User: The target is the serine-protein kinase RsbW from an unclassified Syntrophorhabdus, possibly just one domain. The binder is an antibody Fv.

Target sequence: MAENIHTLLSMELPAVLESLPAFSARITGCAKEAGFGERKLGAMELAVEEAIVNIVKYSSSSPDSVITATCGTDGSGAFYITIIDSGPPFDPLERDTPDTRAGIDDRPVGGLGIFFIKEMTDGVTYNREAGKNILTIKMKKQ

Starting antibody: VH: EVQLVESGGGLVQPGGSLRLSCAASGLTILLFSLRWVRQAPGKGLEWVSLIYLSGGTFYADSVKGRFIISRHNSKNILYLQMNSLRAEDTAVYFCARDHQFRVLSVWGQGTAVTVSA VL: DIQLTQSPSFLSASVGDRVTITCRASQGVGYFLAWYQQKPGRAPKLLIYAARYLASGVPSRFSGSGSGTVFTLTISSLQPEDFATYYCQQFLGPSVTFGQGTKLEIK

What is the site like?

Model: It spans several helices and a loop, mixing acidic and hydrophobic side chains. All structures here are models, and every outcome is a prediction drawn from them. Numbering is sequential along each chain. Residues marked heavy or light are the antibody's, and the rest are the target's.

User: What does light Leu92→Arg in CDR-L3 do?

Model: Predicted binding is stronger, making this the current lead. Leucine only grazes Arg39, whereas arginine forms a salt bridge with Glu119 and hydrogen-bonds to its backbone. That pairing probably outweighs a backbone hydrogen bond lost between heavy Leu53 and Glu45.

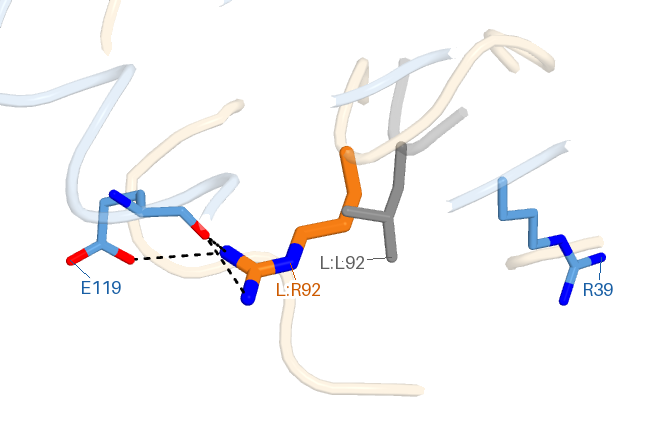
Light Leu92→Arg near Arg39 and Glu119, with the old side chain gray, the new one orange and target residues blue. Each close-up shows one of several predicted models, with close polar atoms joined by dashes; a bond that most other predictions lack is treated as absent in the text.

User: And light Ala55→Gln in CDR-L2?

Model: The prediction is essentially unchanged, so the swap is dropped. Alanine brushes Ile104, while glutamine hydrogen-bonds to its backbone, and neighboring residues gain contacts with the same loop. These additions bring no clear benefit.

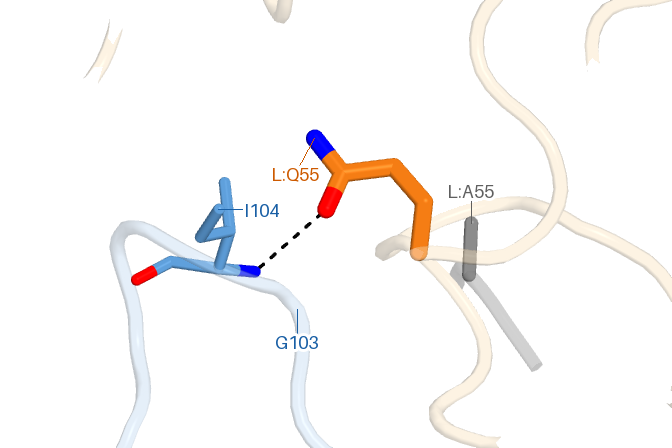
Light Ala55→Gln beside Gly103 and Ile104.

User: What about light Phe32→Met with light Tyr53→Ile?

Model: The pair is computed to be unfavorable. In the current lead, the CDR-L1 phenylalanine rests against Phe116 and Glu119, and the CDR-L2 tyrosine against Thr97, Thr100 and Leu112. The variant cannot be placed reliably, and this step cannot separate the two swaps.

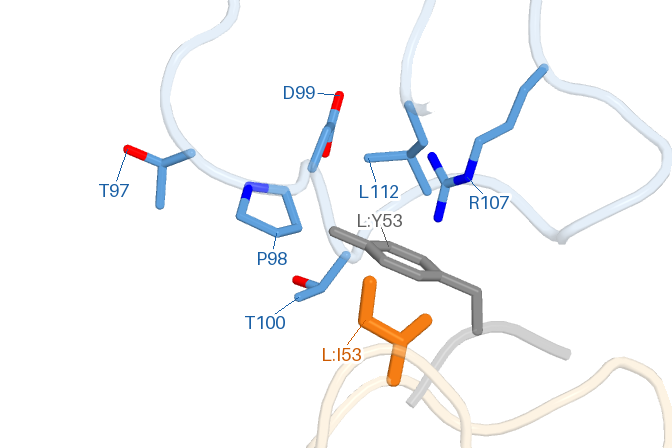
Light Tyr53→Ile near Thr97, Thr100, Arg107 and Leu112.

User: How does heavy Phe58→Tyr in CDR-H2 fare?

Model: It is less likely to bind, by the model. Phenylalanine lies against Glu38. Tyrosine adds only a hydroxyl, yet the modeled complex becomes uncertain, and the contacts do not explain why.

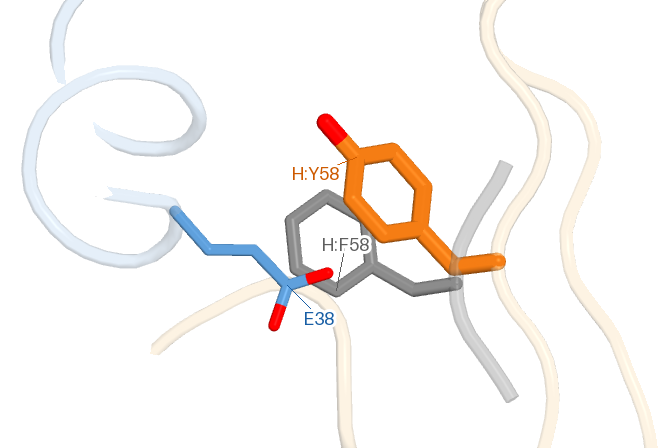
Heavy Phe58→Tyr beside Glu38.

User: Suppose light Ala50→His comes with light Pro94→Ile.

Model: That is a large predicted loss. The CDR-L2 alanine sits against Phe116, and the CDR-L3 proline skims Arg39. Histidine might crowd Phe116, or removing proline might loosen its loop, but no dependable arrangement emerges to show either.

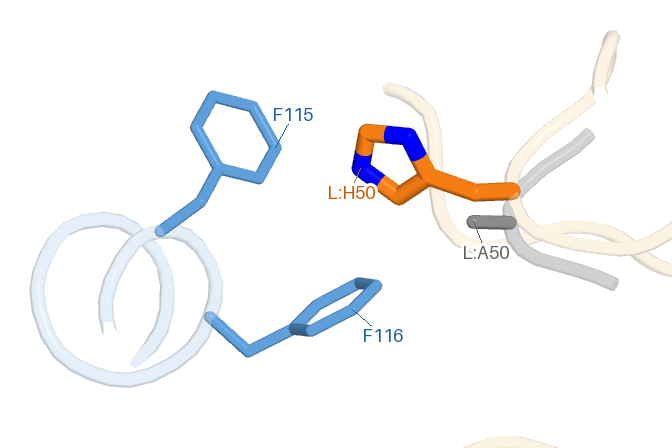
Light Ala50→His near Phe115 and Phe116.

User: And heavy Ser54→Arg in CDR-H2?

Model: Predicted binding is far weaker. Serine nestles against Ser24 and Ala25 and hydrogen-bonds to Glu45. The variant's placement is uncertain, but arginine is probably too bulky here, despite the nearby acid.

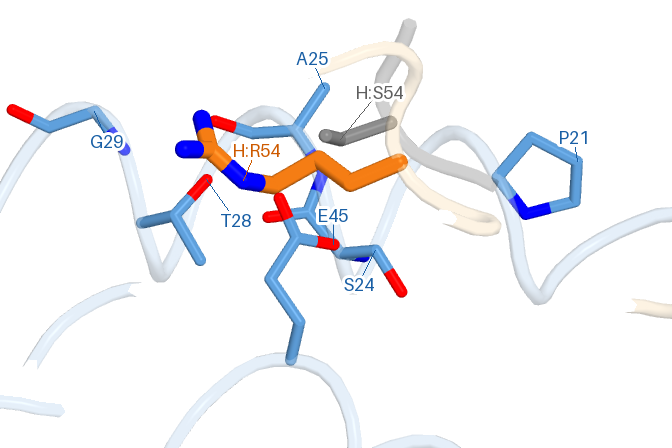
Heavy Ser54→Arg, laid onto the earlier design's pose, near Ser24, Ala25 and Glu45.

User: What happens with heavy Gln100→Arg in CDR-H3?

Model: This is a predicted gain and becomes the current lead. Glutamine hydrogen-bonds to Glu50 and touches Pro108. Arginine makes a salt bridge with Glu50, leans on Val53 and hydrogen-bonds to Asn54, which apparently outweighs having the positive Lys57 nearby.

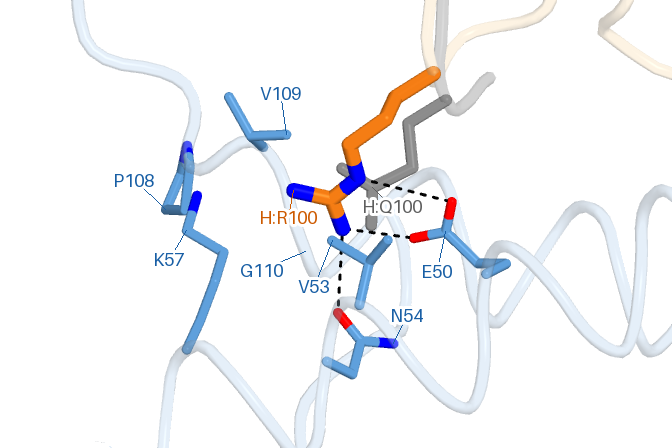
Heavy Gln100→Arg among Glu50, Val53, Asn54 and Lys57.

User: What if light Gly30→Ser accompanies light Ala55→Gln?

Model: The pair is superior by the score, and both swaps are kept. Neither old residue holds a steady contact in the current lead. The CDR-L1 serine now brushes Phe115 and Glu119, the glutamine again bonds to the Ile104 backbone, and heavy Arg97 gains a salt bridge with Asp105. Glutamine alone was neutral on an earlier design, so the serine or the combination may matter.

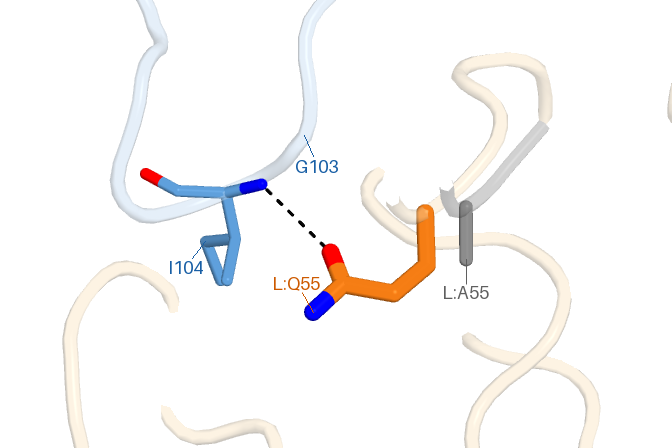
Light Ala55→Gln next to Gly103 and Ile104.

User: How about heavy Gly56→Lys with light Arg92→Lys?

Model: Together they are computed to be strongly unfavorable. In CDR-H2, where glycine has no lasting contact, lysine pairs with Glu38 but also approaches the like-charged Lys32. The light-chain lysine loses both of arginine's links to Glu119. Either swap could be responsible.

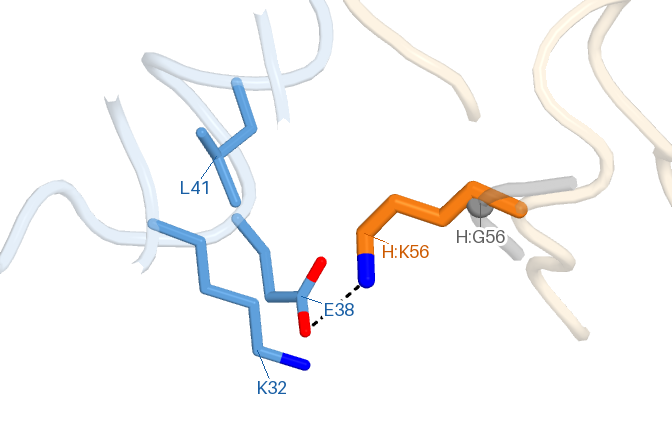
Heavy Gly56→Lys near Lys32, Glu38 and Leu41.

User: And heavy Leu31→Gln in CDR-H1?

Model: It is much less likely to bind, by the model. Leucine presses on Pro21, whereas glutamine touches Leu17 and hydrogen-bonds to Glu18. The polar bond seems a poor trade for hydrophobic packing.

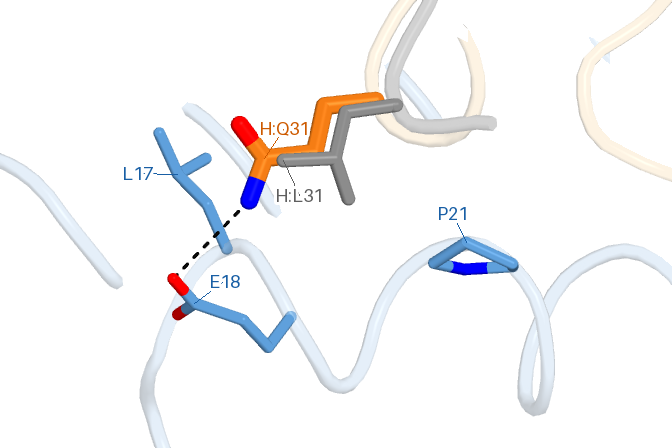
Heavy Leu31→Gln near Leu17, Glu18 and Pro21.

User: What do heavy Phe101→Val and light Gln55→Val do together?

Model: Predicted binding stays about level, and neither is kept. The CDR-H3 phenylalanine contacts Ile104, Leu112, Gly113 and Phe116, while its replacement holds no steady contact. Light Val55 trades the backbone hydrogen bond for packing against Ile104, which heavy His99 now also touches. These gains may offset the losses.

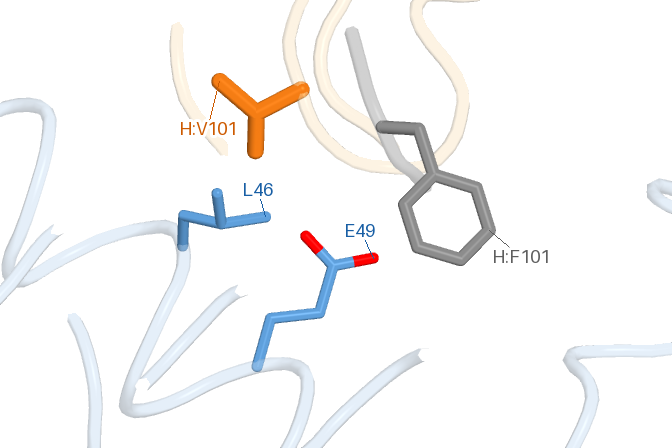
Heavy Phe101→Val near Leu46 and Glu49, with the old binder laid onto the new pose.

User: What about heavy Gly56→Leu with light Phe32→Met?

Model: Predicted binding strengthens, and both join the current lead. Leucine reaches Leu41, a hydrophobic contact glycine lacks, while methionine preserves phenylalanine's contacts with Phe116, Glu119 and Met120. Neither is tested alone, but methionine's acceptance here casts suspicion on light Tyr53→Ile in the earlier pair.

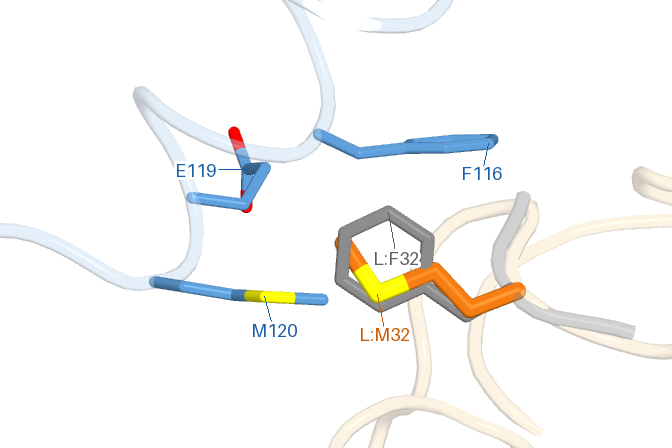
Light Phe32→Met against Phe116, Glu119 and Met120.

User: And heavy Phe58→Tyr with heavy Phe101→Leu?

Model: The result is a predicted gain, so both carry forward. Tyrosine keeps the Glu38 contact. Leucine retains Ile104, Leu112 and Phe116 but gives up Arg107 and Gly113, while neighboring heavy Arg100 shifts against Glu49 and Glu50. Tyrosine alone was a predicted loss earlier, so the leucine or the changed background may account for the difference.

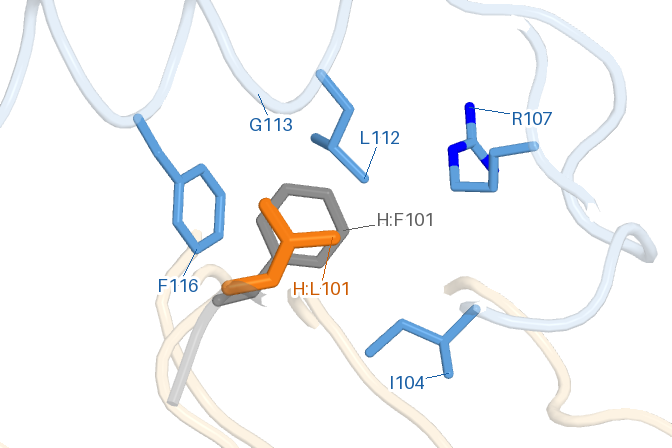
Heavy Phe101→Leu among Ile104, Arg107, Leu112, Gly113 and Phe116.

User: How do heavy Thr28→Lys and light Tyr53→Asn fare?

Model: They are inferior by the score. Heavy position 28, in CDR-H1, has no lasting contact either way. Asparagine hydrogen-bonds to Arg107 but forfeits tyrosine's broad packing on Asp99, Thr100, Arg107 and Leu112, and light Leu54 loses its backbone bond to Thr100. Removing the ring is the likelier cause, though it is not isolated.

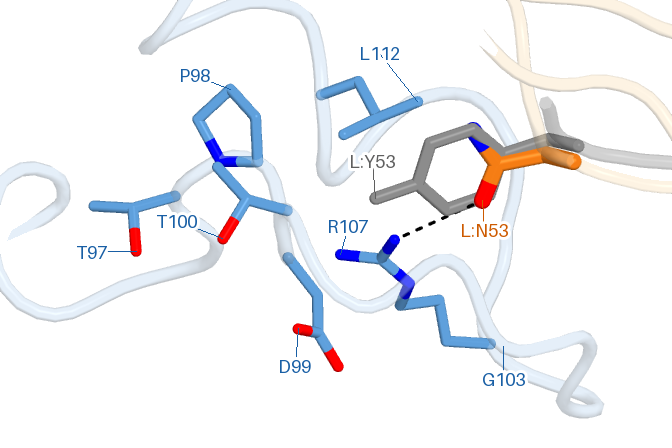
Light Tyr53→Asn near Asp99, Thr100, Arg107 and Leu112.

User: And heavy Leu53→Pro in CDR-H2?

Model: Predicted binding is weaker. Leucine spans Leu20, Pro21, Ser24 and Glu49, while proline reaches only Leu20. It probably fills the space poorly and may also constrain the loop.

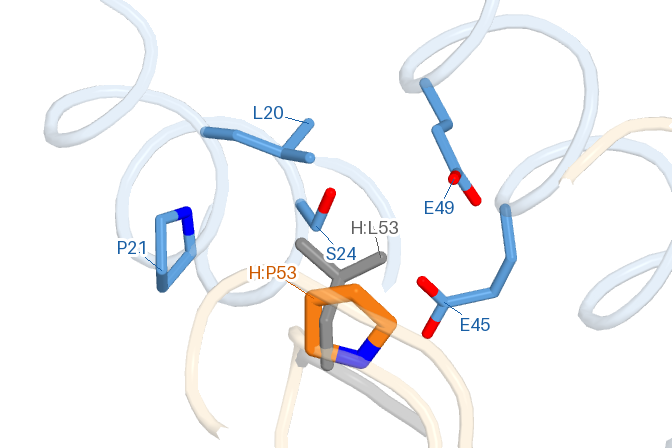
Heavy Leu53→Pro near Leu20, Pro21, Ser24 and Glu49.

User: Which design comes out best overall?

Model: The one carrying heavy Gly56→Leu, Phe58→Tyr, Gln100→Arg and Phe101→Leu, plus light Gly30→Ser, Phe32→Met, Ala55→Gln and Leu92→Arg. It is far more likely to bind than the start, by the model, and its interface is confidently predicted.

Final antibody: VH: EVQLVESGGGLVQPGGSLRLSCAASGLTILLFSLRWVRQAPGKGLEWVSLIYLSGLTYYADSVKGRFIISRHNSKNILYLQMNSLRAEDTAVYFCARDHRLRVLSVWGQGTAVTVSA VL: DIQLTQSPSFLSASVGDRVTITCRASQGVSYMLAWYQQKPGRAPKLLIYAARYLQSGVPSRFSGSGSGTVFTLTISSLQPEDFATYYCQQFRGPSVTFGQGTKLEIK

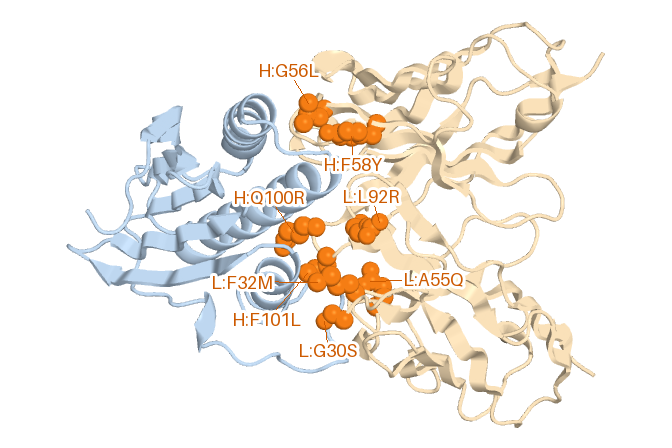
The final complex, with the target pale blue, the binder pale orange and side chains that differ from the start as orange spheres.

User: What does this target want from a binder?

Model: The predictions favor leucines at heavy 31 and 53 around Pro21, and a small hydrogen-bonding serine at heavy 54 beside Glu45. Heavy Leu101 and light Met32 and Ala50 supply nonpolar cover around Phe116, while light Tyr49, Tyr53 and Gln55 hold the loop around Thr100 and Ile104.

Arginine is favored at heavy 100, facing Glu50, and at light 92. In the final model, however, light Arg92 lies against the like-charged Arg39 and light Ser30 bonds to Glu119, so the salt bridge from light Arg92 is uncertain.

The predictions disfavor a bulky arginine at heavy 54, proline at heavy 53 and polar glutamine at heavy 31. Paired swaps also argue, less firmly, against removing the ring at light 53 or enlarging light 50. Above all, they caution against giving up broad packing for a single hydrogen bond.